An arginine on a short loop, just past a phenylalanine and another arginine, marked one end of the binding site on UPF0102 protein B5M54_03255, from unclassified Candidatus Aminicenantes. Most of the remaining site lay along a neighbouring helix.

Target sequence: MPAVTKNTLQEKEDKKSYGHKGELLAVRYLQRKKYDVLETNFRFGRGEIDIIAKDKDTLVFVEVKTRRNEVFGYPEEGVNRQKQKQIKAVARGYLFQKKVKAASIRFDVIAVCYRSPEDYSIHHIPDAF

Starting minibinder, 81 residues: SRPTLREVLKAMENLLEYEDFKDNPDLKSFFEAFRDMLDFREEKKAAAGGDEEELEELEEDYQSMMAGYNILLARLRKILQ

Backbone model:
Amino acid sequence: MPAVTKNTLQEKEDKKSYGHKGELLAVRYLQRKKYDVLETNFRFGRGEIDIIAKDKDTLVFVEVKTRRNEVFGYPEEGVNRQKQKQIKAVARGYLFQKKVKAASIRFDVIAVCYRSPEDYSIHHIPDAF
Amino acid sequence: SRPTLREVLKAMENLLEYEDFKDNPDLKSFFEAFRDMLDFREEKKAAAGGDEEELEELEEDYQSMMAGYNILLARLRKILQ
């Protein structure tokens, strides 16, 4: 059987690690902004919401986007309409299952752009869709 | 054997026709979310010859949707008490 090379395994682990790290960075960013992070990686069928948090009385559903080796810009911050519909279905599933009290609902994007594992930037787009 | 997600959707639709449930916005919203998520999944599969009703789904996807359905059933029981 052909063996998977160390470089292939390292690339898969690095990609997963950057995505996971990006989500952790976004959580810490939101906490510094005084958000109450309620849950991460909530799944409903094939859909998932990366972060669910409260900003005062607003329940916020956050999509985290990460990009590696970006030198001069942020990752694409838009969420296509099919993905928006999927996220909204997951959010309705969450609201039903968790009985969270909130005066309003918001969908945000947080873009994390890595120049290296230790050198990154965060761009938070409230009410992105 | 366990039900397919489509069978669960149908069962949920039938339950929500009852007088006590049919005008409850939270129950209706969950039904619509369940239906929409199942429709997204079926569009992705595009299974023309598929007779895959009982076991085609990834276990994690199935369990996540069934967790919501079980909460719905529990709430229906409370409404009837």

All structures here were computed, and the effect of each edit was judged from the modelled interface rather than measured.

The loop arginine was target R46, and the binder met the site with its second and third helices. Binder F30, F34, M37 and M65 gathered around target F44, while binder L27, F30, I71, L72 and R75 surrounded target F96. Acidic binder residues paired with target R43, R46 and R92. Every edit below was made in the binder, starting from the parent, meaning the best design up to that point.

Trial 1 made D26->F in helix 2, where the aspartate had only grazed target F96. Predicted affinity was far lower, and the variant could not be placed reliably on the target. So slight a contact did not explain the loss, though this edge position may have needed a polar side chain.

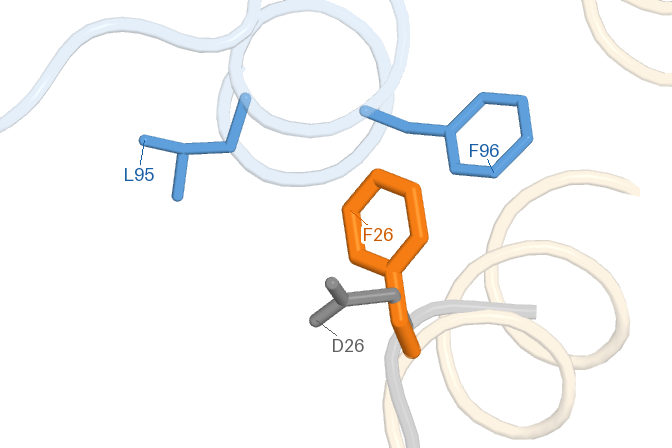
D26->F overlaid on the parent's pose near target L95 and F96, with the old side chain gray, the new one orange and target residues blue. Here and below, any dashes link polar atoms that lie close in one sampled model; a bond that most other predictions lack is treated as absent in the text.

Trial 2 reversed a charge in helix 3 with K78->E; the lysine had made no consistent contact with the target. The edit was predicted to strengthen binding and was carried forward. E78 formed a salt bridge with target K99, so the gain probably came from putting an opposite charge near that lysine.

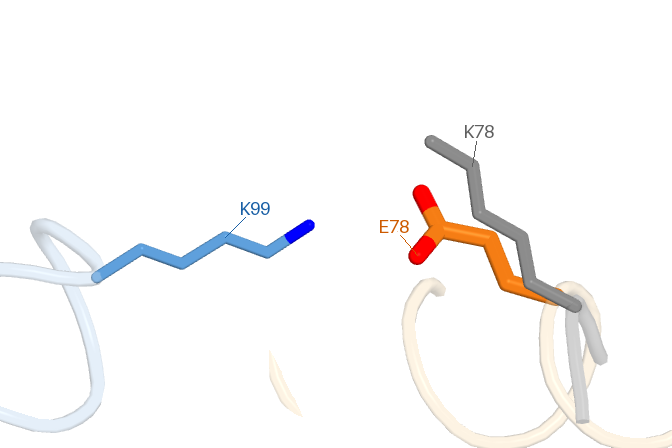
K78->E with target K99.

Trial 3 combined D26->E, K44->A and L72->F. Binder D26 had brushed target F96, L72 had rested against the same ring, and K44 had lain beside the similarly charged target R46. Predicted binding was stronger, and this variant became the parent. E26 and F72 kept the old contacts, while A44 still touched target R46, now joined by binder M37. Relief of charge repulsion was a plausible cause, but the three edits were not separated.

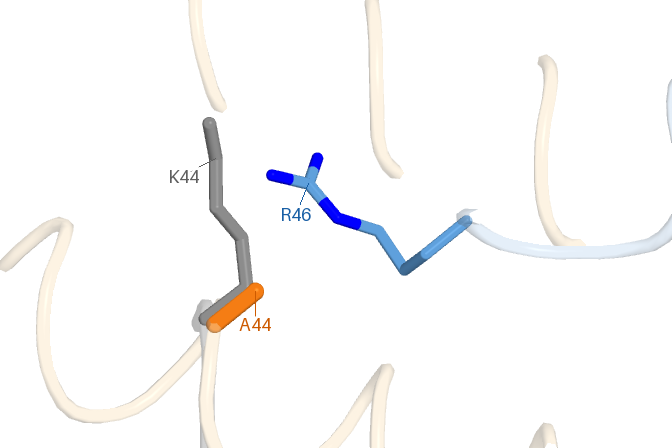
K44->A with target R46.

Trial 4 paired A44->V with R75->L. The alanine had touched target R46; the arginine, in helix 3, had lain against target F96 and K99 and hydrogen-bonded to the F96 backbone. The pair was predicted to weaken binding greatly, leaving no dependable model of the complex. Leucine could not supply that hydrogen bond, and β-branched valine suits a helix less well than alanine, so either could have contributed.

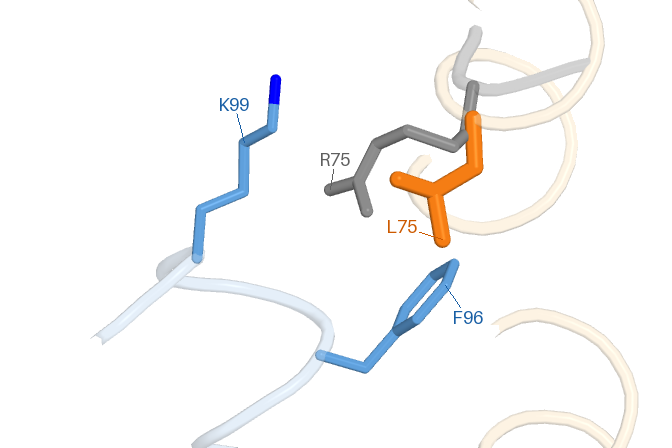
R75->L overlaid on the parent's pose, with target F96 and K99.

Trial 5 made L27->Y, M37->L and F72->L. Binder L27 and F72 had flanked target F96, and M37 had stretched along target F44 through G47 and over to Q86. Predicted affinity was much lower, and the binder's placement became uncertain. Leucine at 72 had been compatible with a defined interface earlier, which cast more suspicion on the bulkier tyrosine or on the exchange of flexible methionine for a branched side chain.

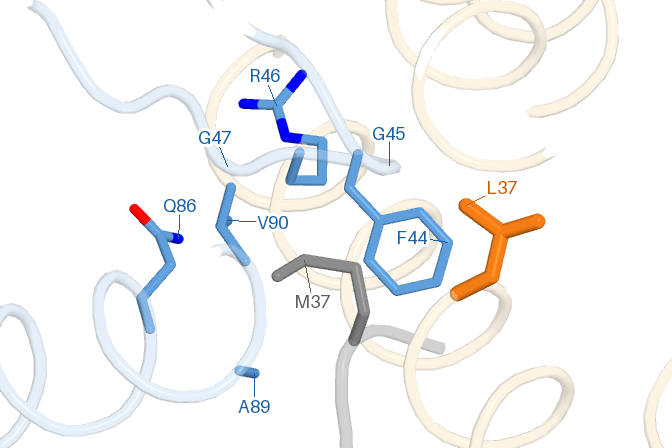
M37->L overlaid on the parent's pose, with target F44, G45, R46, G47 and Q86.

In trial 6, the edits were F30->D and E60->L. Binder F30 had spanned target F44, G93 and F96, and E60 had formed a salt bridge with target R43. Predicted binding was far weaker, with no trustworthy arrangement of the two chains. Burying a charge between aromatic rings was probably costly, although the loss of the acid at 60 may also have mattered.

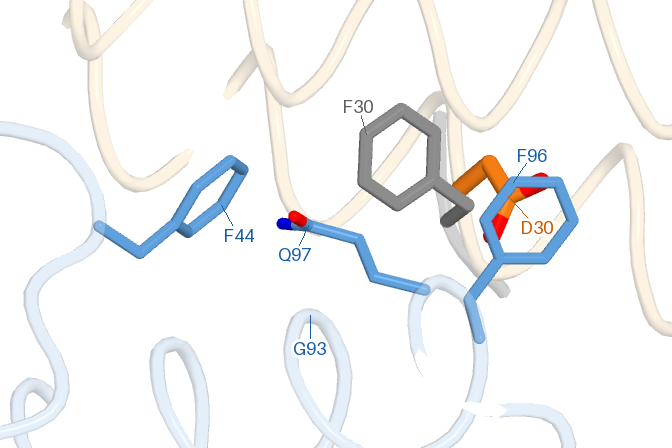
F30->D overlaid on the parent's pose, with target F44, G93, F96 and Q97.

Trial 7 introduced A33->E and E57->W. The alanine had sat against target R92, and the glutamate had paired with target R46. Together the edits were predicted to weaken binding sharply, and new contacts could not be assigned with confidence. Glutamate may have been too large for the space against the target helix, despite the nearby positive charge, and tryptophan could not replace a salt bridge.

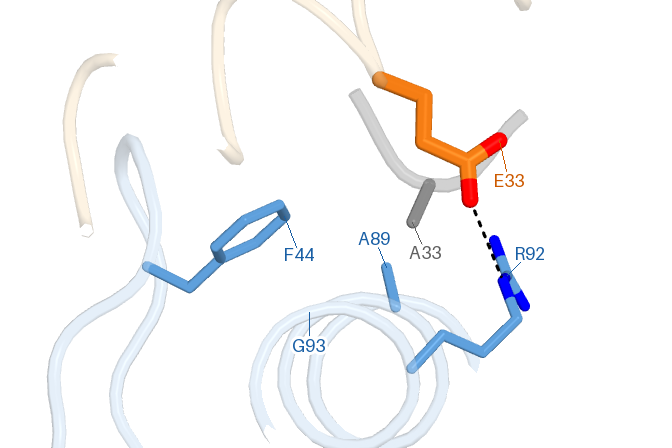
A33->E with target F44, A89, R92 and G93.

Trial 8 made R41->S and A44->Y, a turn apart on helix 2, where both old residues had touched target R46. Predicted affinity was higher, and both edits entered the parent. Each new side chain lay against target R46, and Y44 also hydrogen-bonded to it, though binder M37 lost contact with target G45. Removing a positive charge near the arginine, adding a polar partner for it, or both, probably helped.

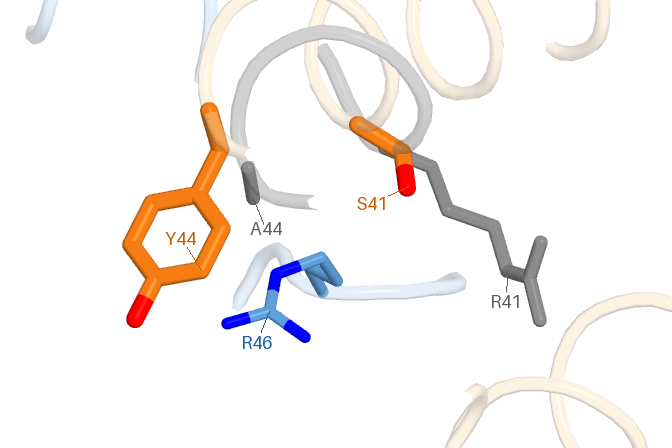
A44->Y and R41->S with target R46.

Trial 9 changed helix 3 with D61->E and M65->S. Binder D61 had formed salt bridges with target R43 and R46 while lying against G45, and M65 had covered target F44 and G45. Predicted binding was much weaker, and no reliable complex emerged. Glutamate kept the charge but may have been too long for this close fit, while serine would have left the target ring less covered.

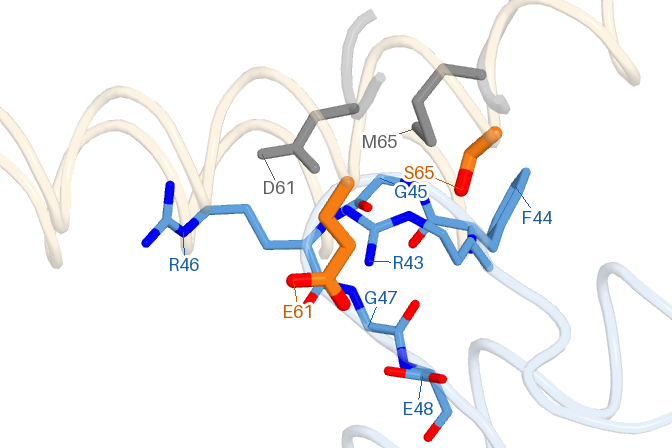
D61->E and M65->S overlaid on the parent's pose, with target R43 through E48.

Trial 10 brought together A33->F, F72->D and E78->R. Binder A33 had nestled against target A89 and R92, F72 had contacted target F96, and E78 by then only skimmed target K99. The set gave far lower predicted affinity and an unresolved binding position. Crowding at 33, a charge against an aromatic ring at 72 and repulsion at 78 were all possible causes.

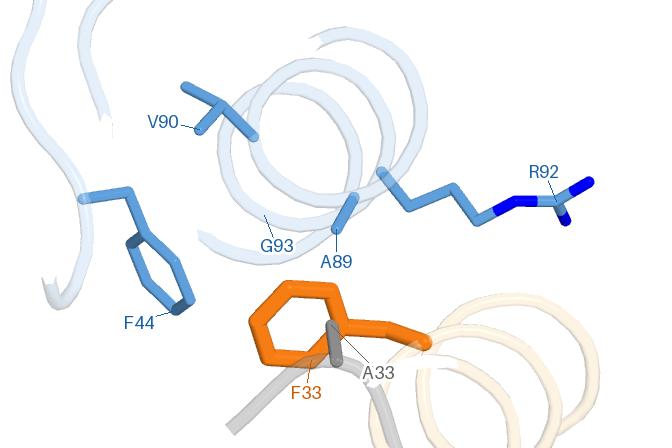
A33->F with target F44, A89, V90, R92 and G93.

Trial 11 tested E26->N with F30->W. In this parent, E26 had leaned on target F96, and F30 on target F44, G93 and F96. The edits were predicted to weaken binding greatly. Both new residues kept those contacts and W30 also reached target Q97, but binder S64 lost its packing against target R43, as did binder I71 against target F96. The larger ring may have nudged helix 3 away, although the lost charge at 26 could not be excluded.

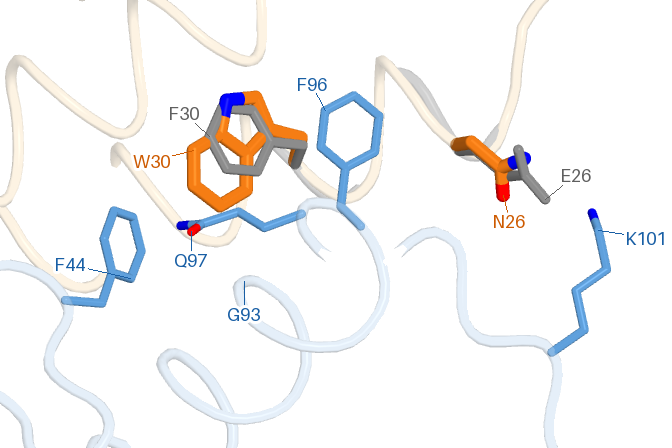
F30->W and E26->N with target F44, G93, F96 and Q97.

Trial 12 comprised M37->N, Y44->R and M65->I. Binder M37 had touched target F44, A89 and V90, Y44 had hydrogen-bonded to target R46, and M65 had lain over target F44 and G45. Predicted binding was far weaker, and the interface could not be modelled with confidence. Replacing both methionines probably disturbed the nonpolar cluster, and the new arginine may have repelled target R46.

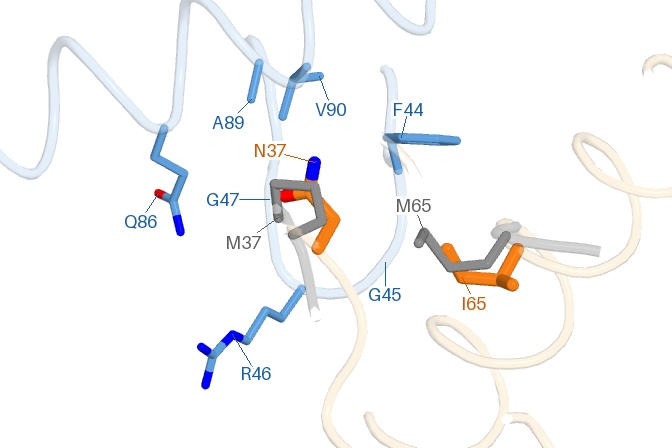
M37->N and M65->I with target F44, G45, R46, A89 and V90.

In trial 13, F40->E accompanied R75->Y. Binder F40 had rested on target Q86, and R75 had contacted target F96, its backbone and K99. Predicted affinity was lower. E40 hydrogen-bonded to target Q82 and Q86 and touched R46, but Y75 kept only the packing against target F96, and binder I71 lost target Q97. The losses along helix 3 may have outweighed the new polar contacts.

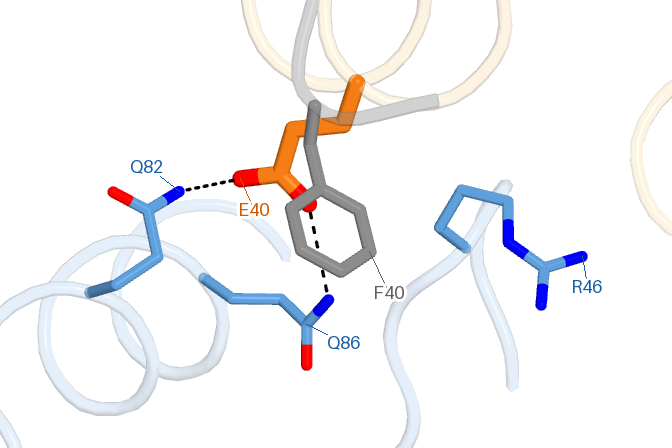
F40->E with target R46, Q82 and Q86.

Trial 14 made F40->S and Y44->E, replacing one ring that had lain against target Q86 and another that had hydrogen-bonded to target R46. The pair was predicted to strengthen binding, and the variant became the parent. Both new residues hydrogen-bonded to target Q86, and E44 formed a salt bridge with target R46. This polar patch seemed to suit a hydroxyl and a carboxylate better than two aromatic rings, though neither edit was tested alone.

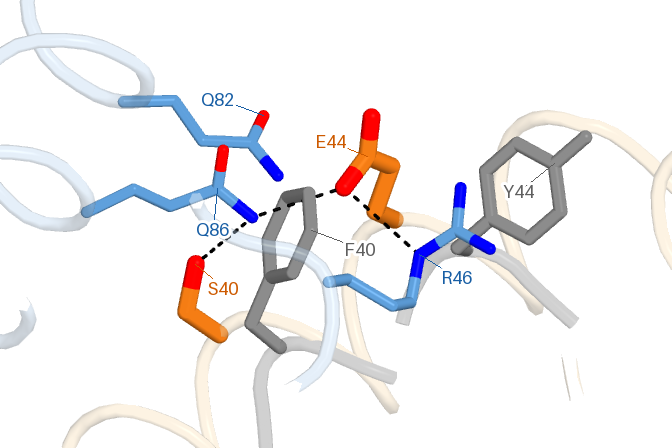
F40->S and Y44->E with target R46, Q82 and Q86.

Trial 15 combined M37->K, S40->E and R75->H. Binder M37 had sat among target F44, R46, G47, Q86 and A89, S40 had hydrogen-bonded to target Q86, and R75 had run alongside target F96 and K99. Predicted affinity was much lower, with no convincing placement of the binder. Lysine would have brought a positive charge into an enclosed spot near target R46, and histidine lacked arginine's reach, but each edit's share remained unknown.

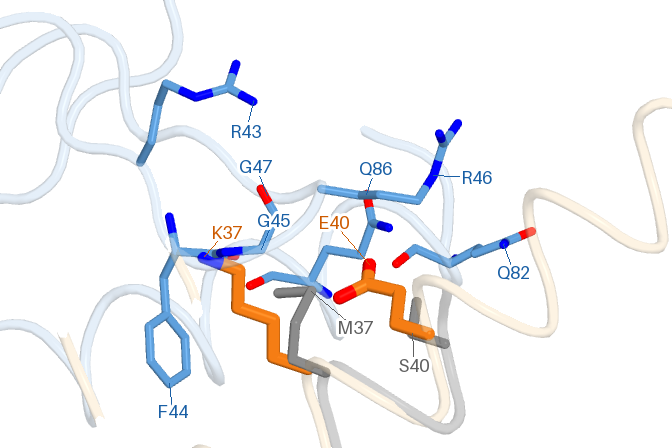
M37->K and S40->E overlaid on the parent's pose, with target F44, R46, G47, Q82 and Q86.

Trial 16 made F30->W, S41->A and E44->R. Binder F30 had bridged target F44, G93 and F96, S41 had touched target R46, and E44 had engaged target R46 and Q86. Predicted binding was far weaker, and the modelled complex was too uncertain to read. Tryptophan at 30 and arginine at 44 had each appeared in an earlier large loss, consistent with crowding and charge repulsion, though neither was isolated.

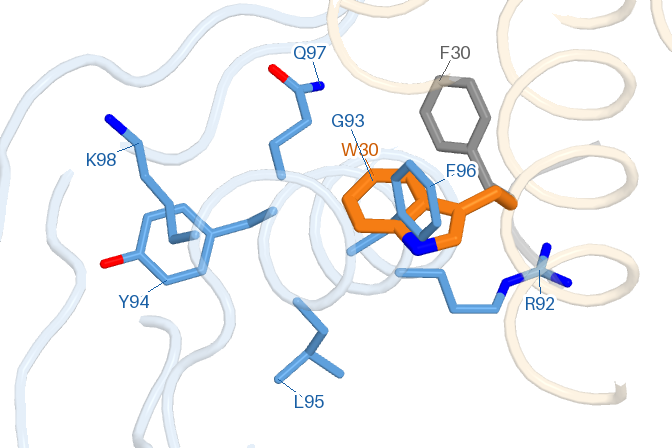
F30->W overlaid on the parent's pose, with target R92 through K98.

Trial 17 placed E57->Y and S64->D on helix 3. Binder E57 had made only marginal contact with target R43, whereas S64 had lain against it and hydrogen-bonded to the backbone of target G45. The edits were predicted to weaken binding. Y57 touched target R46, and D64 gained a salt bridge with target R43 but lost the backbone hydrogen bond. The small hydroxyl may have fitted the loop better than another charge did, or the tyrosine may have carried its own cost.

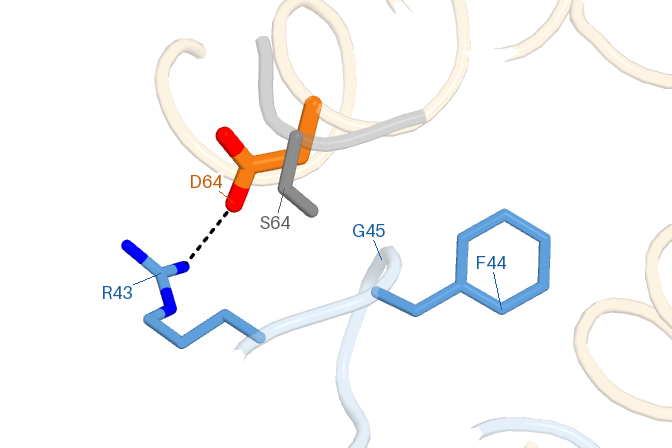
S64->D with target R43, F44 and G45.

Trial 18 shortened two side chains with M37->A and E44->A. The methionine had reached across the target's loop and helix, and the glutamate had bonded with target R46 and Q86. Predicted affinity was far lower. A37 touched only target F44 and A44 only target R46, while binder S40 and S41 lost their contacts too. Because an earlier parent had carried alanine at 44, the lost methionine probably mattered, together with the dismantled polar network.

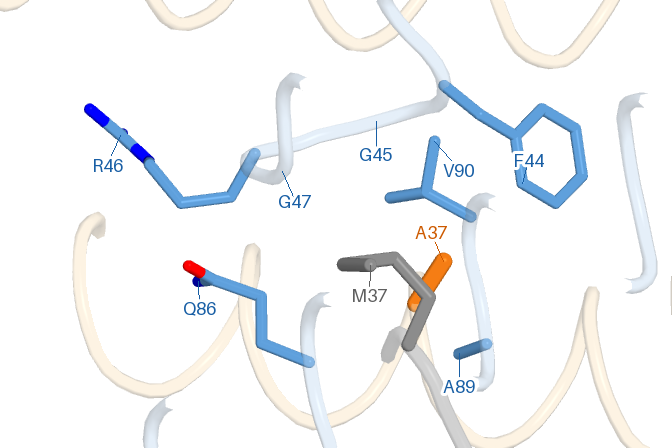
M37->A with target F44, R46, G47, Q86 and A89.

The best design overall was the variant from trial 14. It differed from the start by D26->E, F40->S, R41->S, K44->E, L72->F and K78->E, its predicted binding was far stronger, and its interface was modelled with confidence.

Final sequence: SRPTLREVLKAMENLLEYEDFKDNPELKSFFEAFRDMLDSSEEEKAAAGGDEEELEELEEDYQSMMAGYNIFLARLREILQ

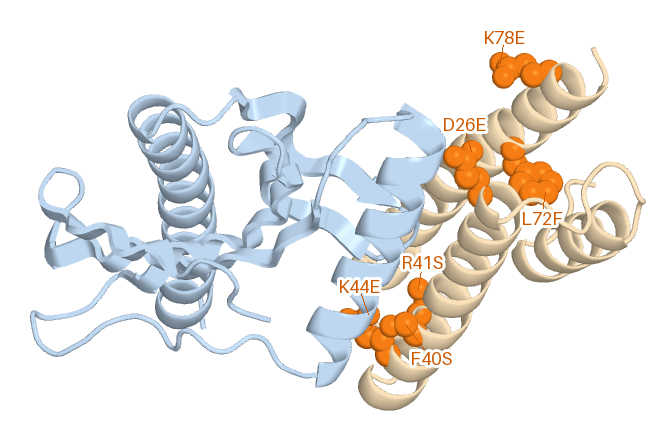
The final complex, with the target pale blue, the binder pale orange and side chains that differ from the start as orange spheres.

The predictions favored a closely fitted nonpolar core around the target's two phenylalanines. Binder F34, M37 and M65 covered target F44; binder L27, I71, F72 and the long side chain of R75 enclosed target F96; and binder F30 joined the two groups. The preferred designs kept phenylalanine at 30, a small alanine at 33, flexible methionines at 37 and 65, and arginine at 75 despite its nearness to target K99.

Around that core, they favored acids and small polar side chains. Binder E44, E54, E60 and D61 met target R43 and R46, while serines at 40, 41 and 64 fitted against target Q86, R46 and the G45 backbone, respectively. Glutamate was preferred to lysine at 78, although its salt bridge did not persist in the final model. An aromatic ring at 26 was disfavored on its own. On the less direct evidence of combined edits, the things to avoid were positive charge near target R46, extra bulk at 30 or 33, and short or charged replacements within the nonpolar core.